# Reading a nanobody interface with a DUF3862 protein

The target is a DUF3862 domain-containing protein from Gammaproteobacteria.

Target sequence: MKFKNVLFMLSAIMLLSACSKLTKDNYQQLEVGMSEGEVKAILGSADNCSQNIGTLTCVWGDEESKHIKVRFIADAAITFSNNGL

Starting nanobody sequence: QLQLVESGGGLVQAGGSMRLSCAASGTDTNNILGWHRQAPGKQRELVARIAAGRTRYDDSVKGRFTISRDNTKNTVYLQMNSLKVEDTAVYYCAAITYRYTGTDLYWSQYWGQGTQVTVSS

A model of the two together, with the target as the first chain:
């Protein structure tokens, strides 16, 4: 779904700024055991996070296109994936 | 399977120090080891954990507590300095094991029985 607004809402600008950190170099800095805060220091604020029992999954970018996805257990990154970088 | 045995708790005066130990038996790969605590009437909360050599601390204990791991003994430690009455709780050792089978992630969480830490004023 595309959503363009003639007024250019601040929330849309913030989403675009987060997407600018979706690079191979930044993805390669991610390491197992990083906290959510450490990952956010590299990638910025996540666009979407979902909490499951004992796990947190966060996505930077659009899951159906360019993105980085990280899963956390006990505030420790355990898996990383990306598309379109 | 993983078994966790805590030791080192007890009574200590405010401002004092205490070291907790947790021996983990079983798997020796892909473990997140940590300490949680539960004060009377409160929910259990993460105190510290170590994953792949990386540490994480609750803000209330940063600079006072240090988590470490001896991989040769599969033991995790919590060094607690500058103890406060607010640190009084049952402390639980926790472990998360994880592995991949193909693309699927499998994980399990294990808890020790807990050790009481009481900080007197």
């Amino acid at each position: 779904m595309k959503f363009k607004n003639v007024l250019f809402m601040l929330s849309a600008i913030m989403l675009l700024s987060a997407c600018s950190k979706l690079t191979k170099d930044n993805y390669q800095q991610l390491e197992v055991g990083m906290s959510e805060g450490e990952v956010k220091a590299i990638l910025g604020s996540a666009d979407n996070c979902s909490q499951n029992i004992g796990t947190l999954t966060c996505v930077w970018g659009d899951e159906e296109s360019k993105h980085i996805k990280v899963r956390f257990i006990a505030d420790a990154a355990i898996t990383f994936s990306n598309n379109g970088l | 399977q993983l078994q966790l045995v805590e030791s080192g708790g007890g009574l200590v005066q405010a401002g004092g120090s205490m070291r907790l130990s947790c021996a983990a038996s079983g798997t020796d790969t892909n473990n997140i080891l940590g300490w949680h605590r539960q004060a009377p009437g409160k929910q259990r909360e993460l105190v510290a954990r170590i994953a792949a050599g990386r540490t994480r601390y609750d803000d209330s204990v940063k600079g006072r507590f240090t988590i470490s791991r001896d991989n040769t003994k599969n033991t995790v430690y919590l060094q607690m300095n500058s103890l406060k009455v607010e640190d009084t709780a049952v402390y639980y050792c926790a472990a998360i094991t994880y592995r991949y089978t193909g693309t699927d992630l499998y994980w399990s969480q294990y808890w020790g029985q807990g050790t009481q830490v009481t900080v007197s004023s």

All structures and binding effects here are predicted by computer, not measured in a laboratory.

## The patch around target I73 and the CDR2 contacts

Q: In the starting binder, our first baseline, I32 and I96 rest against target I73, and Y100 against target T79. What does I32E/I96V/Y100E do to the interaction?

A: It loosens the predicted interaction, so the baseline stays. The variant cannot be placed reliably on the target. Putting a charge beside hydrophobic I73 is a plausible cost, but any of the three changes could contribute.

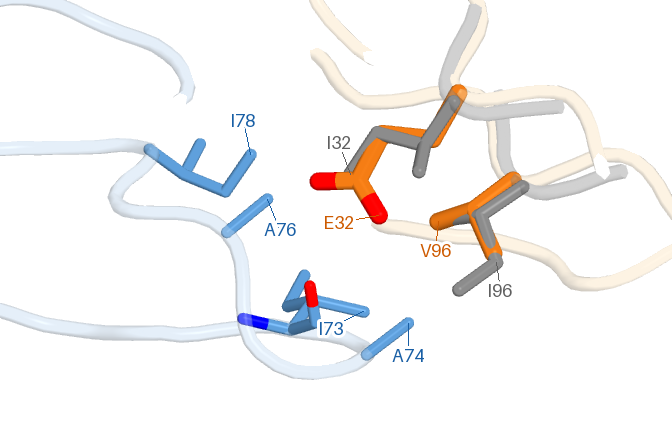
I32E and I96V beside target I73, A74, A76 and I78, with old side chains gray, new ones orange and target residues blue. Here and below, any dashes link polar atoms that lie close in one sampled model; some don't hold up in repeat predictions, and the text doesn't count them.

Q: Binder A51 grazes target V32, G33 and A76, while binder R56 touches target S35 and forms a salt bridge with D75. Is the A51G/R56L variant going to bind worse?

A: No, it is predicted to bind better, and it becomes the baseline. G51 has no stable contact, and L56 lies against target S35 and D75. The binder shifts: its L46 reaches target A74, Y98 trades target I78 for V32, and Y100 leaves target T79. The salt bridge appears dispensable, perhaps because charges must shed water to pair.

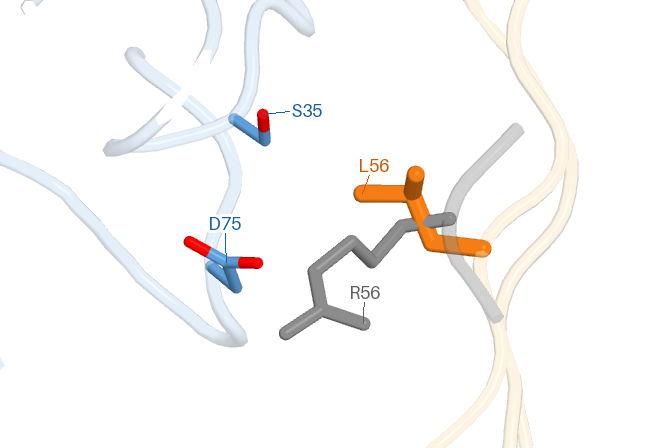
R56L beside target S35 and D75.

Q: Binder I32 now only brushes target G33, A76 and I78. Binder R54 forms salt bridges with target E31 and E38 and lies along G33 and M34. Does I32L/R54F strengthen or weaken the complex?

A: It weakens the modelled complex and is dropped. In a shifted pose, L32 meets target V32 and G33, and binder I96 leaves target I73. F54 covers the same target residues as the arginine and makes a backbone hydrogen bond to E31. A neutral ring cannot form the salt bridges, which may explain part of the loss.

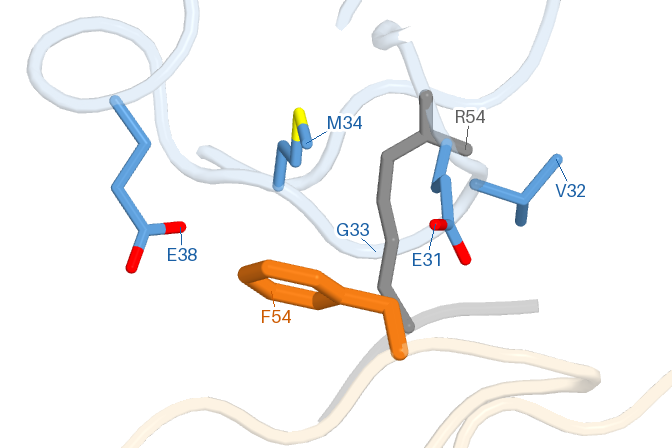
R54F among target E31, G33, M34 and E38, with the old binder laid onto the new pose.

Q: Binder D28, N30 and G51 have no lasting contact with the target. If D28E/N30P/G51A were the only difference from the baseline, would binding remain the same?

A: No, it is predicted to increase, and this becomes the baseline. E28 and P30 make no stable contact either, and the restored A51 just grazes the target. The pose moves, bringing binder I32 onto target I73 and A74. Proline restricts the backbone and might steady CDR1, though this round does not isolate it.

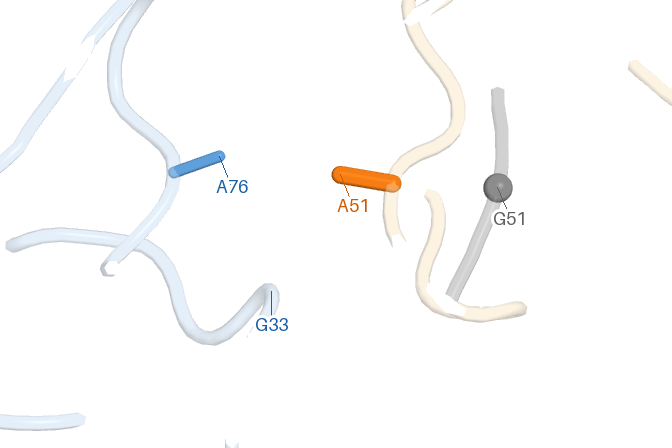
G51A beside target G33 and A76.

## The target's loops and neighboring strands

Q: Binder R49 hydrogen-bonds to the backbone of target G33, A74 and D75 and rests on A76. Binder L56 touches target D75, and Y98 covers target I73 and I78. Is R49E/L56V/Y98N a stronger or weaker binder than the baseline?

A: Far weaker in the prediction, with no dependable pose, so it is set aside. Arginine can donate hydrogen bonds to several backbone carbonyls, which glutamate cannot do. The smaller residues at 56 and 98 may also give up packing.

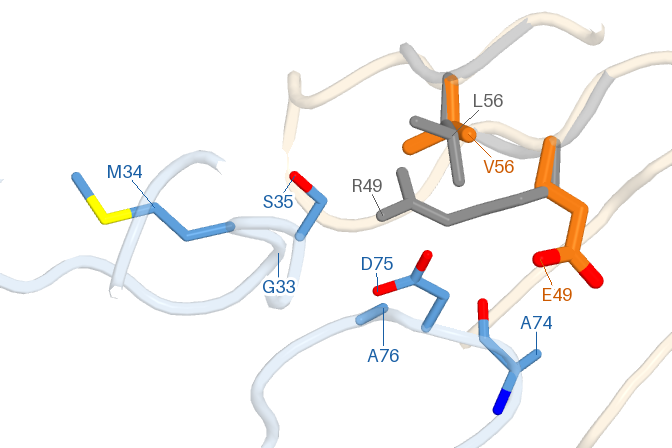
R49E and L56V near target G33, A74 and D75, with the variant laid onto the earlier pose.

Q: Binder L56 touches target D75, and W107 lies across target G54, T55 and I73. I'm worried L56R/W107Y might wreck binding. Should I be?

A: Yes, binding is predicted to worsen greatly, and the baseline stays. R56 regains its salt bridge, and Y107 keeps the tryptophan's partners while adding a hydrogen bond to the backbone of target I53. Binder I32 loses target A74, but these contacts do not explain so large a drop.

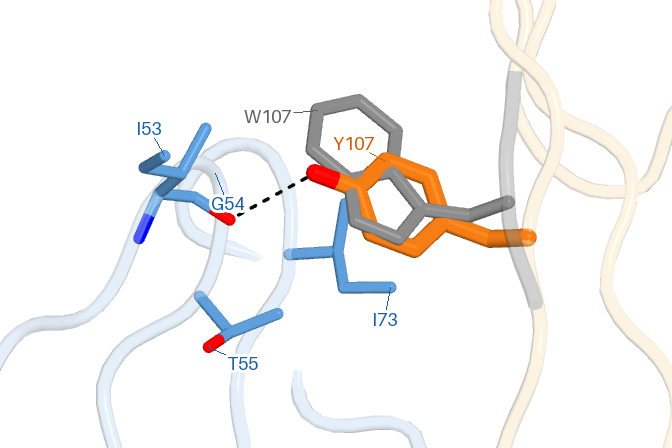
W107Y beside target I53, G54, T55 and I73.

Q: Binder R49 holds the target's loop backbones, Y98 covers target I73 and I78, and Y100 hydrogen-bonds to target R71 and T79. What does R49I/Y98V/Y100N do to the interaction?

A: It loosens the computed interaction sharply and is not kept. No reliable pose emerges. Isoleucine's side chain offers no hydrogen bonds, and removing two aromatic rings from CDR3 probably adds to the cost.

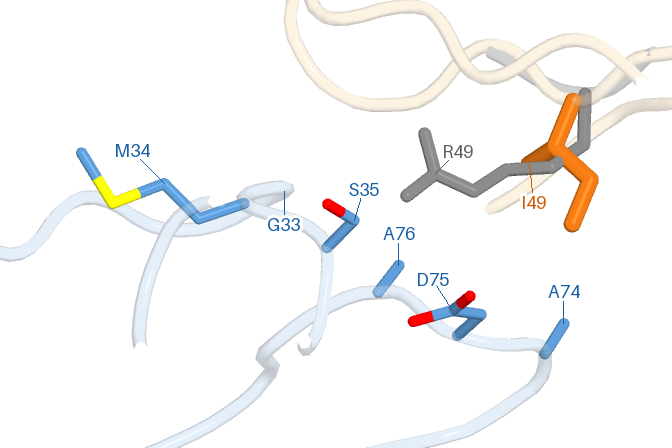
R49I near target G33, A74, D75 and A76, with the variant laid onto the earlier pose.

Q: Binder I32 sits against target I73 and A74, and L105 against target I78. Is the I32Y/L105Y variant going to bind worse?

A: Yes, far worse by prediction, so neither change is kept. Y32 moves to target A74 and A76, Y105 moves to target T79, and binder R49 loses its bond to A74. Both rings miss the isoleucines their predecessors touched, suggesting that tyrosine is too bulky at one or both sites.

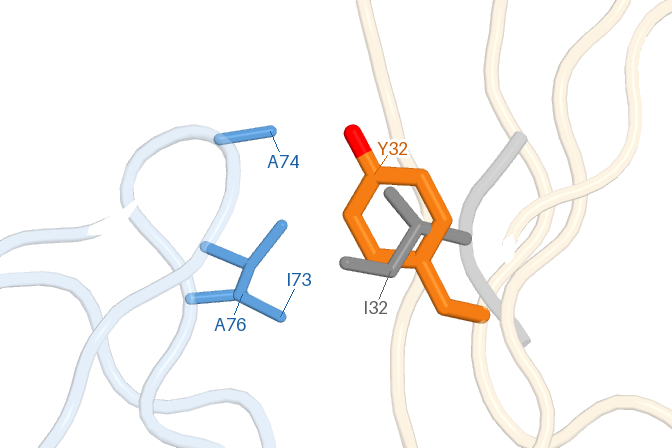
I32Y beside target I73, A74 and A76.

Q: Neither E28 nor S108 of the binder makes steady contact with the target. Does E28D/S108P strengthen or weaken the complex?

A: It weakens the predicted complex and is dropped. The new residues make no steady contact either, yet binder R49 loses its hydrogen bond to target G33, and Y100 its bond to target T79. The effect is probably indirect, perhaps through proline reshaping CDR3.

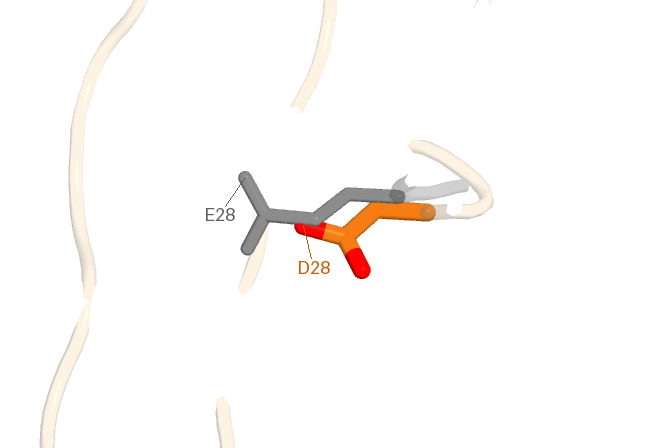
E28D, with no target residue close enough to be drawn.

## CDR3 along target R71 to T79

Q: Binder I96 touches target I73, and Y98 spans target I73 and I78. If I96V/Y98N were the only difference from the baseline, would binding remain the same?

A: No, it is expected to fall steeply, so the baseline stands. V96 still reaches target I73, but N98 only skims I78, and binder Y100 loses its hydrogen bonds. A small polar side chain seems a poor cover for this hydrophobic patch, although the shorter valine may share the blame.

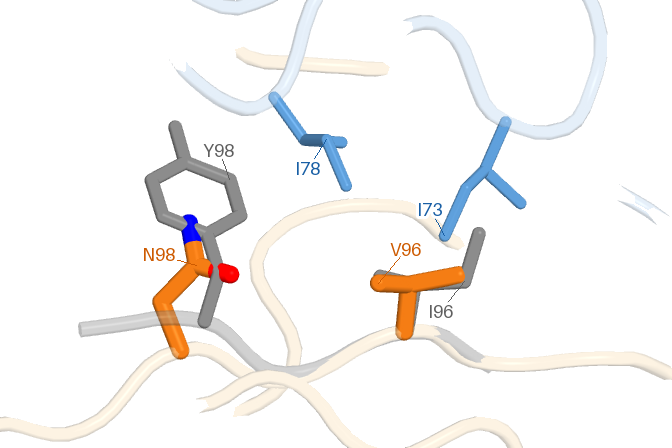
Y98N and I96V beside target I73 and I78, with the old binder laid onto the new pose.

Q: Binder N31 has no stable contact, while Y100 rests on target T79 and hydrogen-bonds to it and to R71. Is N31Q/Y100I a stronger or weaker binder than the baseline?

A: Stronger, as modelled, and it becomes the new baseline. Q31 has no stable contact, and I100 keeps the packing on T79 without the hydrogen bonds. Binder T103 gains a backbone hydrogen bond to target R71, and L105 reaches target I73. The smaller residue at 100 may let CDR3 settle better, though Q31 could contribute.

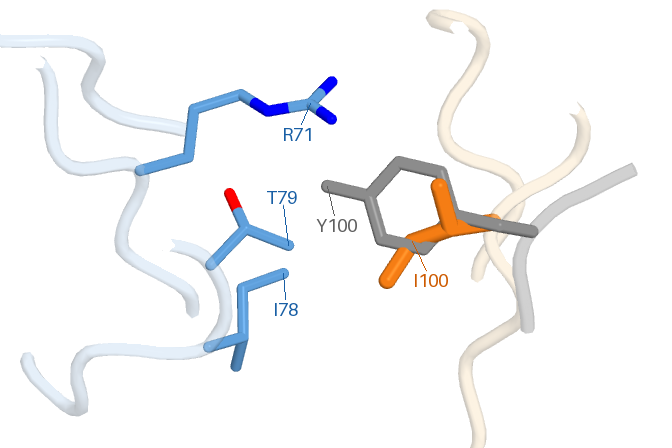
Y100I beside target R71, I78 and T79.

Q: Binder I100 leans on target T79, and D104 just brushes target R71. Should I worry that I100V/D104G might wreck binding?

A: No, predicted binding is about the same, and the baseline is retained. V100 still meets T79, and G104 still brushes R71. A smaller branched side chain appears sufficient at 100, and the acid at 104 seems to add little.

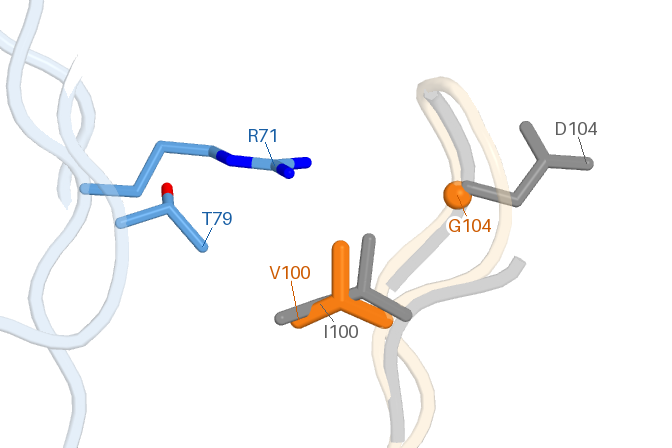
I100V and D104G beside target R71 and T79.

## CDR2 and CDR3 across the target face

Q: Binder R49 bonds to the backbone of target G33, A74 and D75, and W107 covers target G54, T55 and I73. What does R49L/W107Q do to the interaction?

A: It greatly loosens the predicted interaction and is discarded. Without a trustworthy pose there are no new contacts to read. Leucine cannot replace arginine's hydrogen bonds, and glutamine lacks tryptophan's broad face, so two anchors probably go at once.

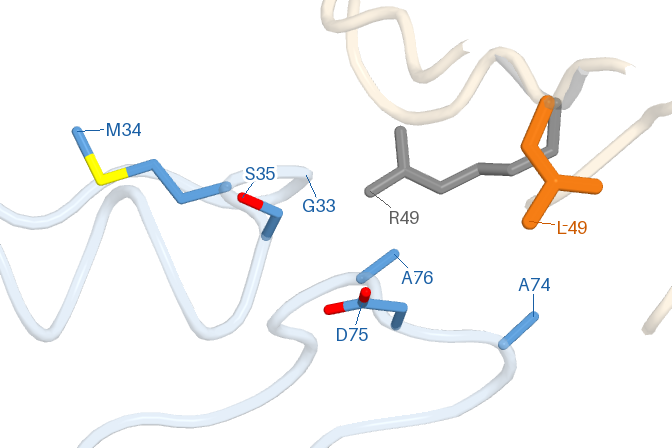
R49L near target G33, A74, D75 and A76, with the variant laid onto the earlier pose.

Q: Binder R54 pairs with target E31 and E38, and I100 touches target T79. Is the R54Q/I100Q variant going to bind worse?

A: Yes, it is predicted to bind much worse, and the baseline holds. Q54 hydrogen-bonds to target E31 and touches G33, while Q100 leaves T79 to bond with target R71. Binder R49 also loses its bond to target A74. The new hydrogen bonds apparently do not repay the lost salt bridges and packing.

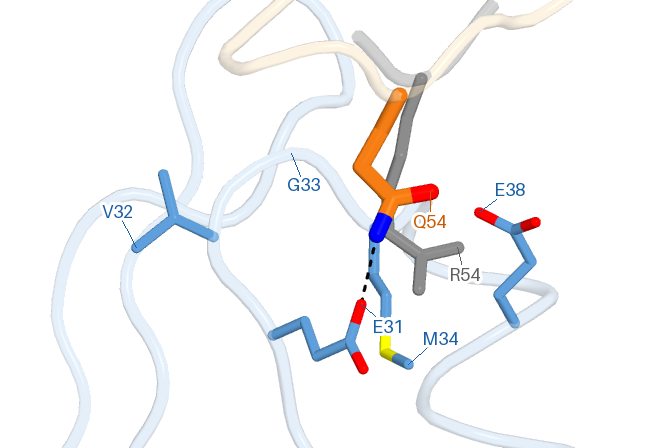
R54Q among target E31, G33, M34 and E38.

Q: Binder R49 holds the target's loop backbones, R54 pairs with target E31 and E38, and I96 rests on target I73. Does R49K/R54T/I96R strengthen or weaken the complex?

A: It weakens the computed complex severely, leaves the pose uncertain and is not kept. Each change could hurt: lysine lacks arginine's spread of hydrogen-bond donors, threonine is short and neutral, and R96 brings charge to a hydrophobic spot.

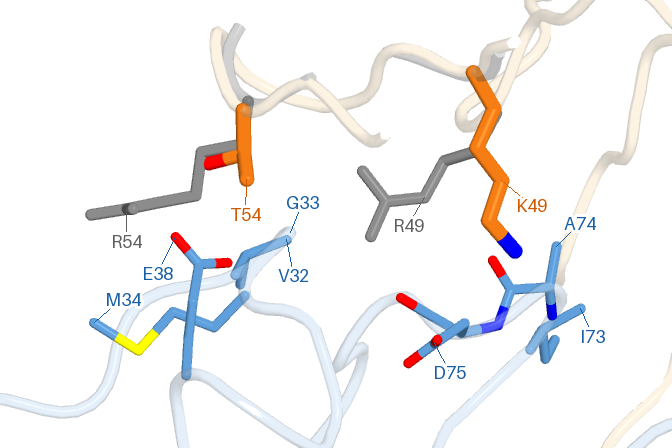
R54T and R49K near target G33, E38, A74 and D75, with the variant laid onto the earlier pose.

Q: Binder R54 bridges target E31 and E38, D104 grazes target R71, and L105 lies on target I73 and I78. If R54K/D104E/L105R were the only difference from the baseline, would binding remain the same?

A: No, predicted binding drops a long way, so the baseline stays. K54 touches target E31 and M34 without salt bridges, and E104 has no steady partner. R105 leaves the isoleucines and sits near target R71, which loses its bond to binder T103. Repulsion between the two arginines likely compounds the lost contacts.

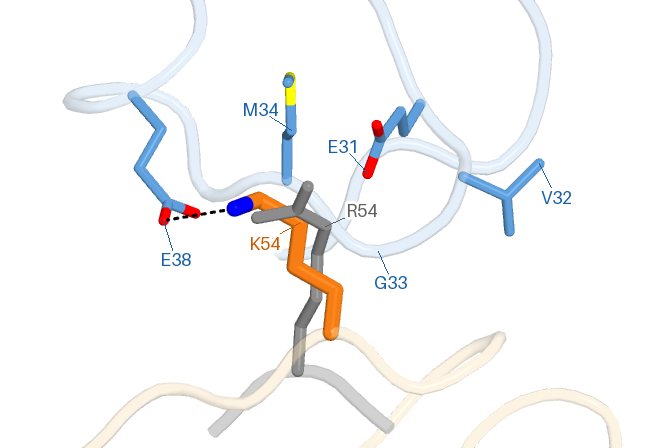
R54K among target E31, G33, M34 and E38.

Q: Binder R49 bonds to the target's backbone, R54 to target E31 and E38, and I100 rests on target T79. Is R49Y/R54K/I100L a stronger or weaker binder than the baseline?

A: Much weaker by prediction, with no reliable placement, and it is dropped. Losing both arginines seems a likelier cause than the mild change at 100, though the round cannot separate them.

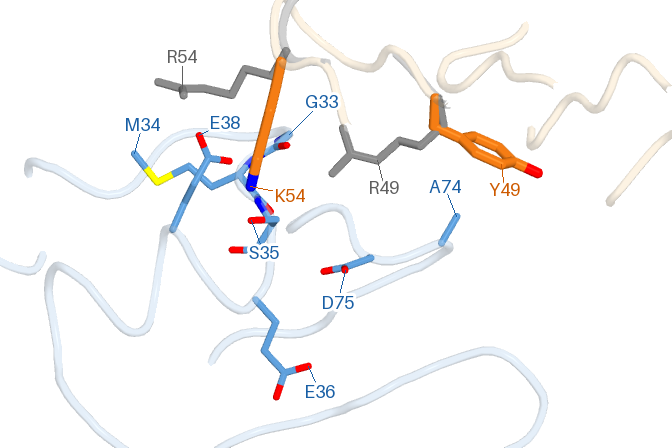
R54K and R49Y near target G33, E38, A74 and D75, with the variant laid onto the earlier pose.

Q: Binder A52 touches target V32, and T103 makes a backbone hydrogen bond to target R71. I'm worried A52W/T103W might wreck binding. Should I be?

A: Yes, binding is predicted to worsen, and the baseline remains. W52 spreads over target V32, G33 and I78, but W103 only skims R71, and binder W107 loses target T55. The added bulk may disturb more than it contributes.

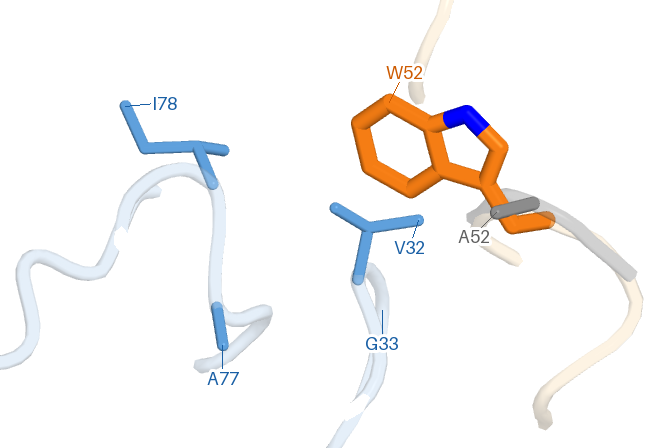
A52W beside target V32, G33, A77 and I78.

## The whole interface

The best design carries D28E/N30P/N31Q/R56L/Y100I. It is predicted to bind far better than the start, with moderate confidence in the modelled interface.

Final sequence: QLQLVESGGGLVQAGGSMRLSCAASGTETPQILGWHRQAPGKQRELVARIAAGRTLYDDSVKGRFTISRDNTKNTVYLQMNSLKVEDTAVYYCAAITYRITGTDLYWSQYWGQGTQVTVSS

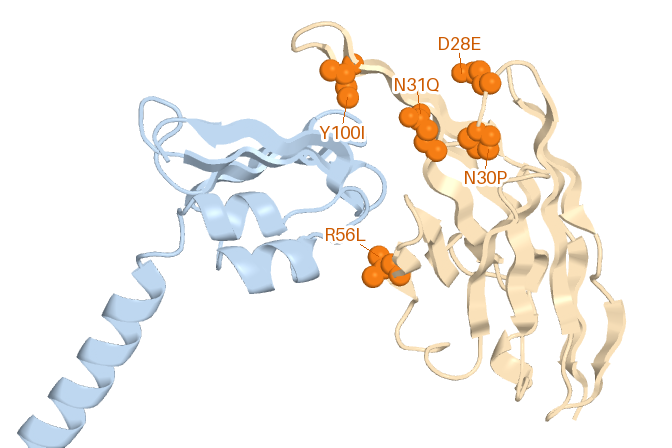
The final complex, with the target pale blue, the binder pale orange and side chains that differ from the start as orange spheres.

The predictions favor two arginines in the binder's CDR2: R49 to bond with the backbone of target G33, A74 and D75, and R54 to pair with target E31 and E38. Every variant replacing either fares worse, even with lysine, though always alongside other changes. At binder position 56, leucine serves without a salt bridge.

Around target I73 and I78, they favor hydrophobic cover from binder I32, I96, Y98 and L105, with W107 extending over target G54 and T55. Isoleucine or valine at binder position 100 suits target T79, and binder T103 supplies a backbone bond to target R71. Binder E28, P30 and Q31 accompany predicted gains without any steady contact.

The predictions argue against charged or small polar side chains on the hydrophobic patch, positive charge near target R71, and the paired large rings tried at binder positions 32 and 105 or 52 and 103. They favor keeping the two arginines and the close hydrophobic fit over trading either for a new hydrogen bond.